The target is a type II toxin-antitoxin system RelE/ParE family toxin from Actinospica.

Target sequence: MPRHKDKETDEEQRRTYWIDWKPAAIDAATLLYREDKLGAQLVLTAVYELGDNPRPGNSANLGRGGLRRLLLGYYRVLYKVSEKNATVTVIMVAKAPHPQ

Starting binder sequence: NEEEEEEEEEEEERELEKLFEGLTLEELADLLIIFLQNKRYSHVKIIIRVAKKRGKEKDLKIIVINKVKEIYKNANSEKLEKILDELKRIFKAQ

Backbone model:
């Protein structure tokens, strides 16, 4: 069960973040529409949901600078959260080379 | 080398147009939103051109506007208005 005790008093957790995309991530998303349309829909849906919840349970903190990784079946989405800019930046979309 | 870079860009745009020609309006709308928000205006123009060739430019515009409103329905209204205004300008310019 996630810890809720500090979050109930934090109104800032309800902000909506803009979604930006780095060039490599744009190219990857574009190619997914040719190679795996259902995967493209899964990725885009989950990415835009980050706008309302930038740190969902299927995302892991990767250390400095707000860097995180979203896990979506065989897909991995590398992104960064900027609290100052209220922006989520999608850095990379990758498919695992084999099922894990 | 500027000539090699220009040839590569033109080839990439032709390859993108071929890809876009195989997509549904819903898929084109998804990509248009990404391209527009990231200021890839040449890619947006290609998508609109593909929709125009199908006689579906108006349909694409409606789908894109509806998707943007849903994605950002809880976002800062100023930013939402700006993207909606930009959409109207881009579709009008075509």
């Amino acid at each position: 069960m996630p810890r809720h005790k500090d979050k109930e008093t934090d109104e800032e957790q309800r902000r909506t973040y803009w979604i930006d995309w780095k060039p490599a991530a744009i190219d990857a998303a574009t190619l997914l529409y040719r190679e795996d349309k259902l995967g493209a829909q899964l990725v885009l849906t989950a990415v835009y949901e980050l706008g309302d919840n930038p740190r969902p349970g299927n995302s892991a903190n990767l250390g400095r600078g707000g860097l995180r990784r979203l896990l979506l079946g065989y897909y991995r989405v590398l992104y960064k959260v900027s609290e100052k800019n209220a922006t989520v930046t999608v850095i990379m979309v990758a498919k695992a080379p084999h099922p894990q | 080398n500027e000539e090699e870079e220009e040839e590569e860009e033109e080839e990439e745009e032709r390859e993108l147009e071929k890809l876009f020609e195989g997509l549904t309006l819903e898929e084109l709308a998804d990509l248009l939103i990404i391209f527009l928000q990231n200021k890839r205006y040449s890619h947006v123009k290609i998508i609109i051109r593909v929709a125009k060739k199908r006689g579906k430019e108006k349909d694409l515009k409606i789908i894109v506007i509806n998707k943007v409103k849903e994605i950002y329905k809880n976002a800062n209204s100023e930013k939402l208005e700006k993207i909606l205004d930009e959409l109207k300008r881009i579709f009008k310019a075509q």

All structures and outcomes here are computed predictions, with no assay behind them.

## Trial 1: F35W

In this model, F35W appears to leave the binder far worse at binding the target. Phe35, on the binder's second helix, rests against the target's Ile26, whereas the tryptophan variant has no reliable placement on the target. The fused ring is probably too bulky for this spot. The starting design remains the incumbent.

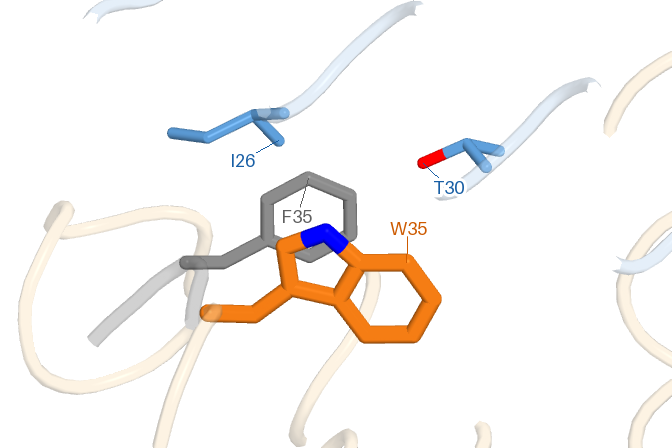
F35W beside target Ile26 and Thr30, with the old side chain gray, the new one orange and target residues blue. These views use one predicted model apiece and draw its polar contacts as dashes; the description keeps to bonds found in a majority of the models.

## Trial 2: N38D/R40I

The N38D/R40I variant's predicted grip is much looser than before. The binder's Asn38, on helix 2, hydrogen-bonds to the backbone of target Trp21 and touches both that residue and Ile26. Its loop neighbor Arg40 lies against Ile26 and forms a salt bridge with target Asp27. The pair removes a positive charge and adds a negative one near that aspartate, and no convincing complex forms. This trial alone cannot apportion the blame, and neither mutation is kept.

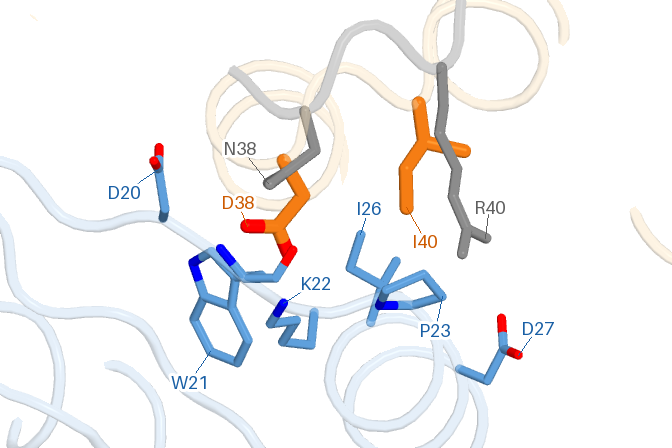
N38D/R40I laid onto the earlier pose, near target Trp21, Ile26 and Asp27.

## Trial 3: N38D

The N38D form of the binder is predicted to grip the target more tightly. Asp38 keeps the contact with target Ile26 but gives up Trp21, hydrogen bond included. Elsewhere, binder Leu23 gains target Lys37 and Phe35 gains Thr30, while binder Glu27 and Ile34 slip off Lys37 and Leu44, respectively. This reshuffling does not clearly explain the gain, but it does point to R40I as the trouble in trial 2. N38D becomes the incumbent.

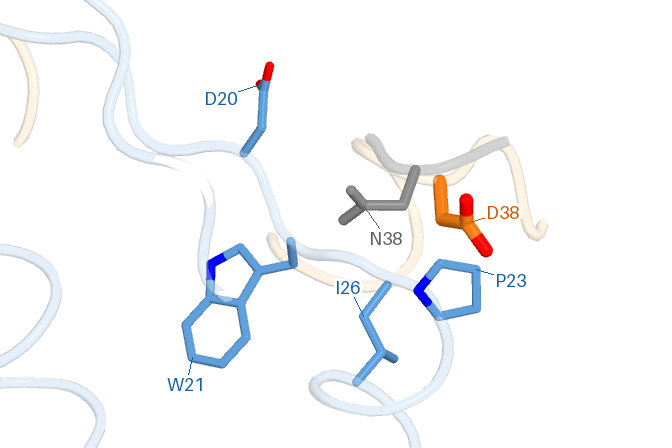
N38D with target Asp20, Trp21, Pro23 and Ile26.

## Trial 4: E70R

Relative to the incumbent, E70R is likely detrimental to binding. Neither glutamate nor arginine at this position on binder helix 4 touches the target consistently, though binder Ile83 loses a contact with target Trp18. The charge reversal may act indirectly, but the contacts offer no firm explanation. Glu70 stays.

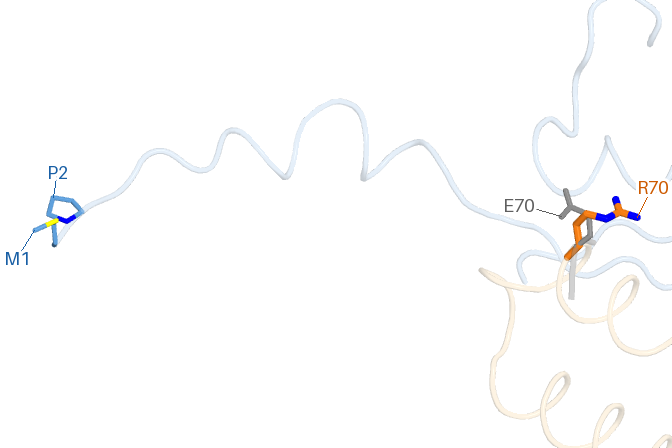
E70R with target Met1 and Pro2.

## Trial 5: D30M

The D30M variant's computed affinity drops sharply. Asp30, on binder helix 2, hydrogen-bonds to target Tyr33 and sits against both that ring and Leu44. Methionine is longer and cannot replace the carboxylate as an acceptor, which may be why the variant finds no settled position. It is discarded.

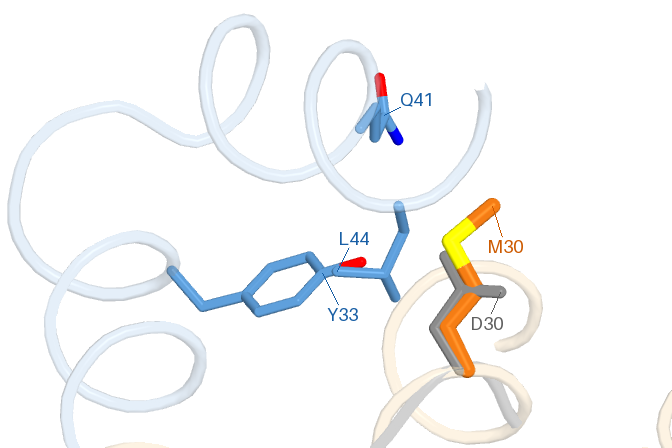
D30M laid onto the earlier pose, among target Tyr33, Gln41 and Leu44.

## Trial 6: E27A/L31M/N76Q

In the model, E27A/L31M/N76Q leaves the binder much worse at binding. On binder helix 2, Glu27 leans on target Tyr33 and hydrogen-bonds to Gln41, while Leu31 covers Thr30 and Tyr33. The binder's loop residue Asn76 has no lasting contact. The variant cannot be placed with confidence. Losing a hydrogen bond and reshaping the surface against Tyr33 are both plausible causes, but they cannot be separated. All three mutations are dropped.

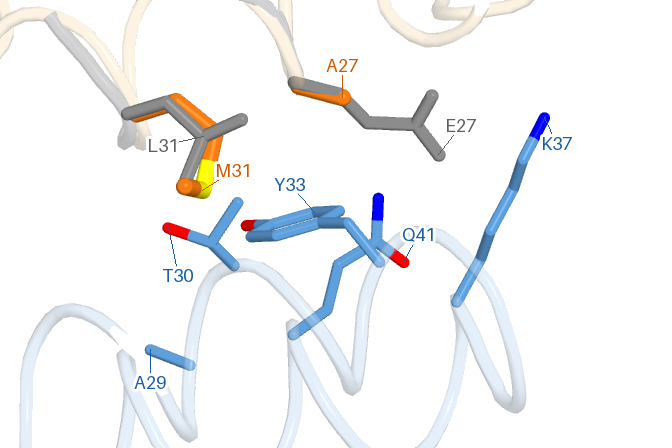
L31M and E27A laid onto the earlier pose, facing target Thr30, Tyr33, Lys37 and Gln41.

## Trial 7: E15A/K79V

The E15A/K79V variant's modelled grip is far looser. Binder Glu15, on helix 1, makes no regular contact, but Lys79, on helix 5, lies against target Trp18. Lysine's long aliphatic stem suits an indole face, and valine may be too short to reach it. That remains a guess, since two residues change and no dependable pose emerges. The incumbent stands.

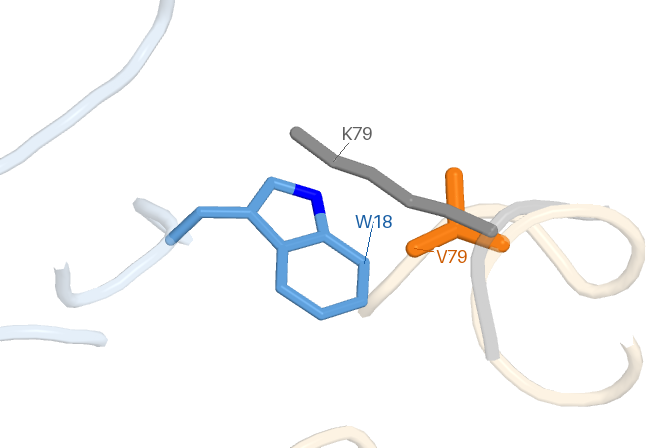
K79V laid onto the earlier pose, next to target Trp18.

## Trial 8: F35W

Now on the N38D background, the F35W form is again predicted to grip much less tightly. Binder Phe35 here touches target Thr30 as well as Ile26, and tryptophan once more yields no credible complex. The same result in two backgrounds strengthens the inference that space is limited. Phe35 is retained.

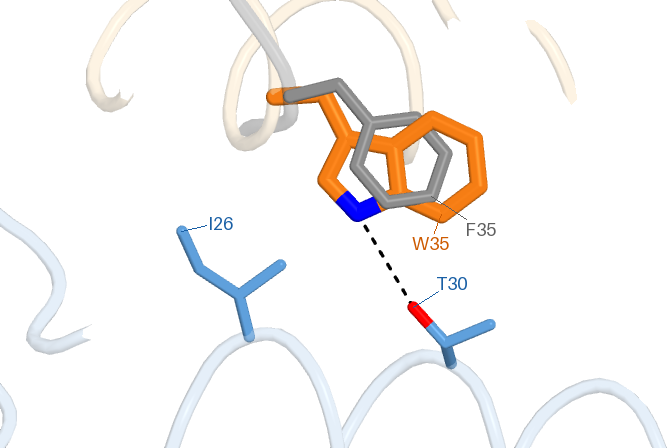
F35W against target Ile26 and Thr30.

## Trial 9: D30I

D30I is likely to be strongly detrimental compared with the incumbent. Isoleucine cannot reproduce binder Asp30's hydrogen bond to target Tyr33, and the binding mode becomes uncertain. Two differently shaped hydrophobic residues have now fared badly here, suggesting that a short polar group suits the site despite nearby target Leu44. Asp30 stays.

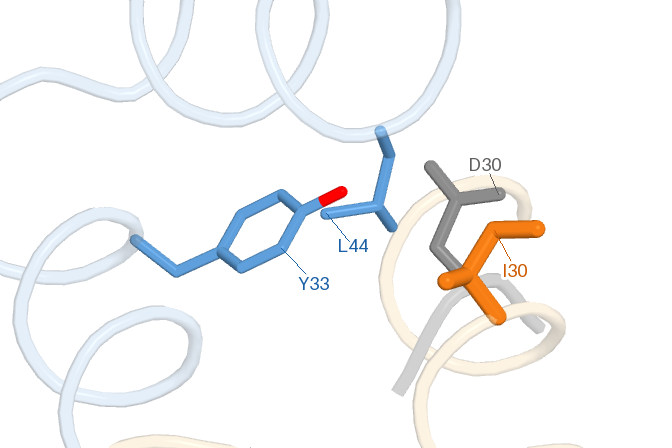
D30I laid onto the earlier pose, by target Tyr33 and Leu44.

## Trial 10: Y72F

The Y72F variant's predicted affinity falls steeply. Tyr72, on binder helix 4, sets its ring against target Trp18 and hydrogen-bonds to the backbone of Ile19, both on a strand. Phenylalanine lacks only the hydroxyl, yet the variant has no well-defined pose. The hydroxyl probably anchors this part of the binder to the strand's edge, and the tyrosine is kept.

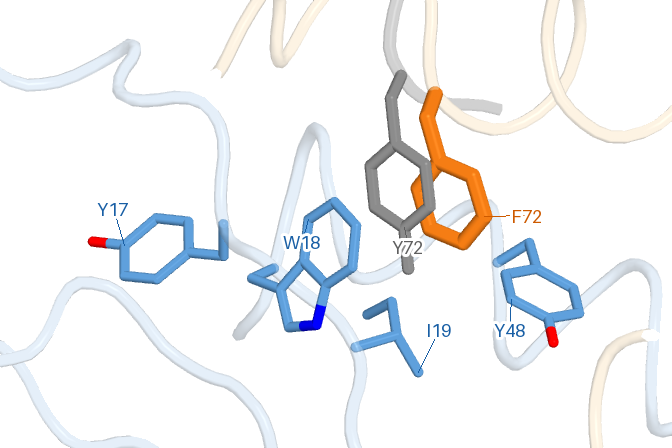
Y72F with target Tyr17, Trp18, Ile19 and Tyr48.

## Trial 11: N74Q

In this model, N74Q appears to make binding far worse. The binder's Asn74, in the loop after helix 4, hydrogen-bonds to target Thr16 through its own backbone. Glutamine could in principle do the same, so the contacts do not explain why the complex becomes unreliable. Perhaps the loop accommodates a longer side chain poorly. The mutation is not kept.

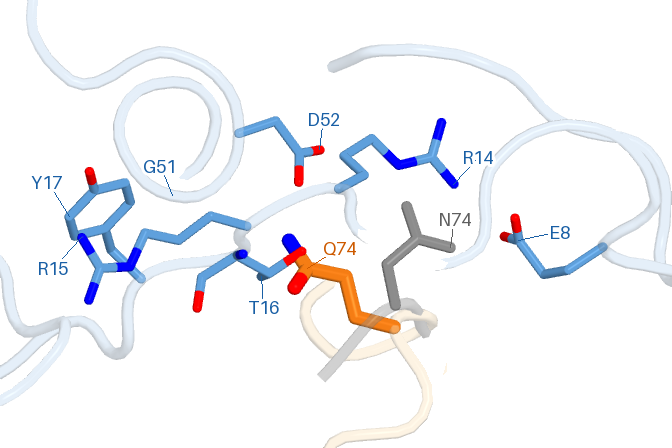
N74Q laid onto the earlier pose, near target Arg15, Thr16 and Tyr17.

## Trial 12: E27D/N74G/A75I

The E27D/N74G/A75I variant's predicted grip is tighter than before. The binder's shorter Asp27 preserves the Tyr33 contact and the Gln41 hydrogen bond, and now also nestles against target Lys37 and Gln41. In the binder's loop, Gly74 loses the hydrogen bond to target Thr16 and only grazes it, while Ile75 adds Tyr17 to the Thr16 and Trp18 contacts that alanine made. A closer-fitting acid, a more pliable loop and extra hydrophobic surface could each help. All three pass into the new incumbent.

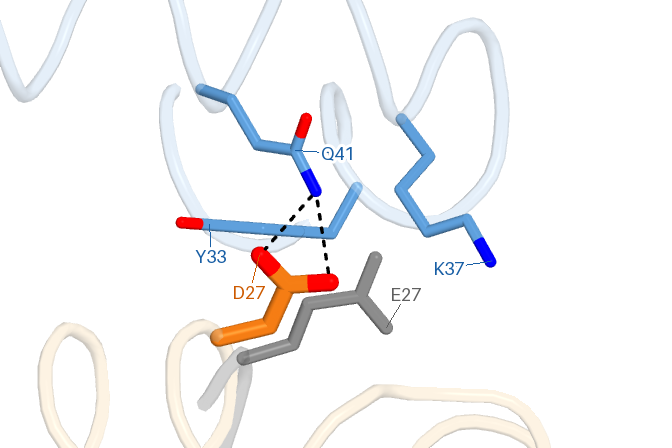
E27D with target Tyr33, Lys37 and Gln41.

## Trial 13: L23M

The L23M form is expected to grip the target much less tightly. Leu23, in the binder loop before helix 2, spans target Tyr33 and Lys37. Methionine holds on to Tyr33 but loses Lys37. Leucine's branched tip may fill this space better, although that is a small structural difference for so large a drop. The incumbent is unchanged.

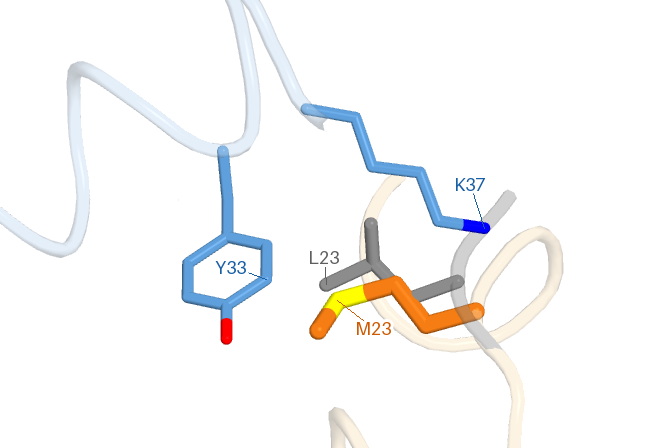
L23M beside target Tyr33 and Lys37.

## Trial 14: D38G

D38G is likely beneficial for binding relative to the incumbent. Binder Asp38 rests on target Ile26, which glycine scarcely reaches, but binder Ile34 regains its contact with target Leu44. Removing the side chain may let helix 2 seat better, or spare a carboxylate an awkward hydrophobic neighbor. The original asparagine's hydrogen bond seems dispensable, as both successive replacements improve the prediction. D38G is carried forward.

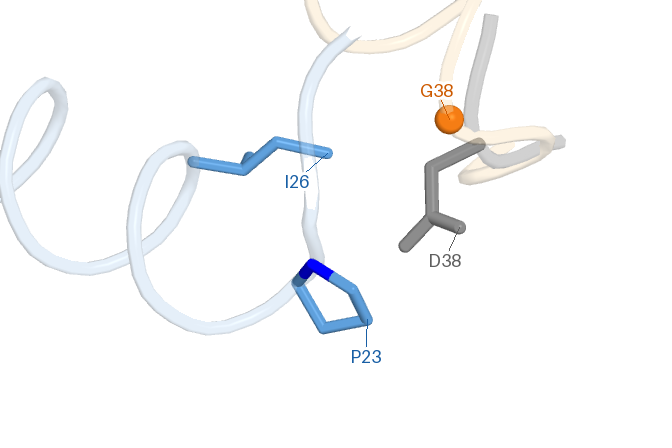
D38G near target Pro23 and Ile26.

## Trial 15: L23Y/R40H

The L23Y/R40H variant's modelled affinity decreases greatly. Binder Arg40 by now hydrogen-bonds to the backbone of target Pro23, besides contacting Ile26 and pairing with target Asp27. Histidine is shorter and mostly uncharged, so it is unlikely to do all three jobs. Tyrosine also puts a large ring where binder Leu23 meets Tyr33 and Lys37. Either could account for the lack of a trustworthy pose, and both are dropped.

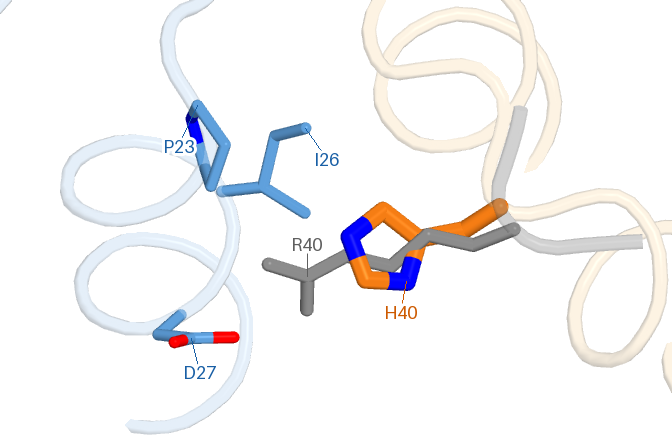
R40H with target Pro23, Ile26 and Asp27.

## Trial 16: Y72E

In the model, Y72E leaves the binder far poorer at binding. Binder Tyr72 now lies against both target Trp18 and Ile19, still hydrogen-bonded to the latter's backbone. Glutamate puts a charge in place of the ring, and no clear binding mode remains. Taken with Y72F, this suggests that neither a ring nor a polar tip suffices alone. Tyr72 stays.

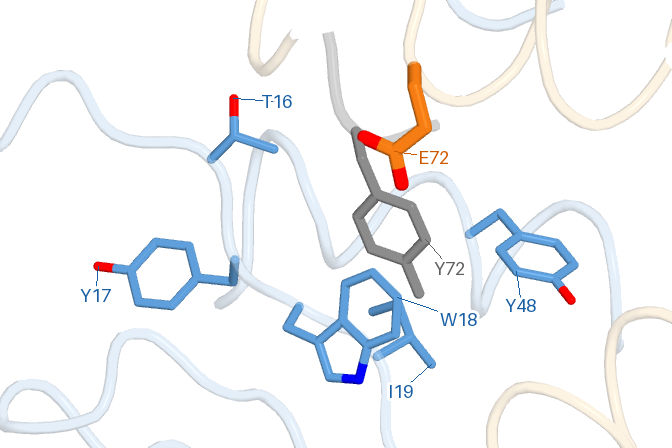
Y72E among target Tyr17, Trp18, Ile19 and Tyr48.

## Trial 17: I34F

The I34F variant's computed grip is much looser. Ile34, on binder helix 2, fits into a hydrophobic patch formed by target Trp21, Ile26 and Leu44. Phenylalanine is suitably nonpolar but larger and flat, and the variant cannot be confidently positioned. The ring probably overfills the site, and it is not adopted.

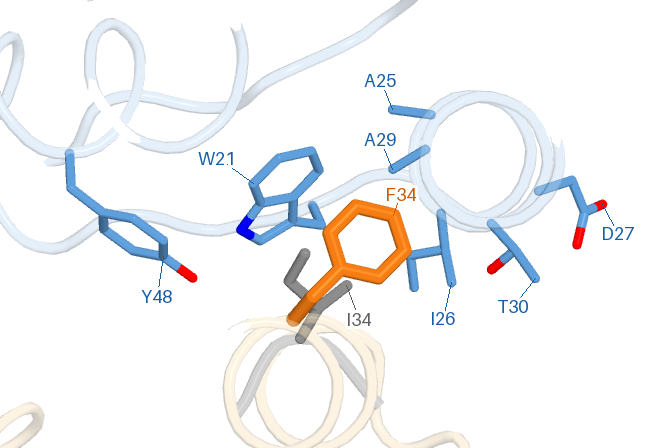
I34F laid onto the earlier pose, near target Trp21, Ile26, Thr30 and Tyr48.

## Trial 18: F35Y/V64A

The F35Y/V64A form is predicted to grip more tightly. Binder Tyr35 keeps phenylalanine's contact with target Ile26 and turns the Thr30 contact into a hydrogen bond, without tryptophan's bulk. Position 64, on binder helix 4, stays clear of the target as either valine or alanine. The new hydrogen bond is the likelier explanation, though a contribution from V64A cannot be excluded. Both join the incumbent.

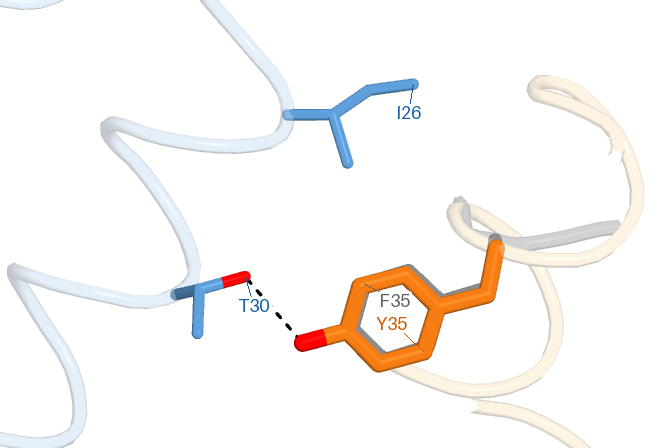
F35Y with target Ile26 and Thr30.

## The resulting design

The best design overall differs from the start by E27D/F35Y/N38G/V64A/N74G/A75I. It is predicted to bind far better, with a confidently modelled interface.

Final sequence: NEEEEEEEEEEEERELEKLFEGLTLEDLADLLIIYLQGKRYSHVKIIIRVAKKRGKEKDLKIIAINKVKEIYKGINSEKLEKILDELKRIFKAQ

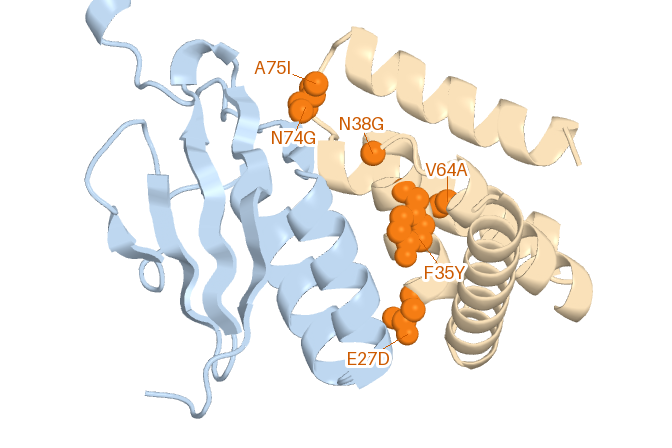
The final complex, with the target pale blue, the binder pale orange and side chains that differ from the start as orange spheres.

## What the target wants

The predictions favor a closely fitted binder helix 2. Ile34 supplies a branched aliphatic side chain for target Trp21, Ile26 and Leu44, and Tyr35 a single ring for Ile26 with a hydroxyl for Thr30. Binder Leu19, Leu23 and Leu31 gather around target Tyr33. Short acids are favored at binder positions 27, facing Lys37 and Gln41, and 30, although Asp30 retains only its Leu44 contact in the final model. Position 38 does best with no side chain, while Arg40 provides the reach and charge for target Asp27.

Along the target's strand, the predictions favor binder Tyr72 with both ring and hydroxyl. Binder Gln37 also hydrogen-bonds to the Ile19 backbone, and Ile71 meets target Tyr48, though neither was varied. Binder Lys79 covers Trp18, and the Gly74–Ile75 loop, tested only together with E27D, sits by Thr16.

In the binder, the predictions argue against phenylalanine at 34, tryptophan at 35, hydrophobic residues at 30, methionine at 23, glutamine at 74, arginine at 70, and loss of Tyr72 or, on less direct evidence, Arg40.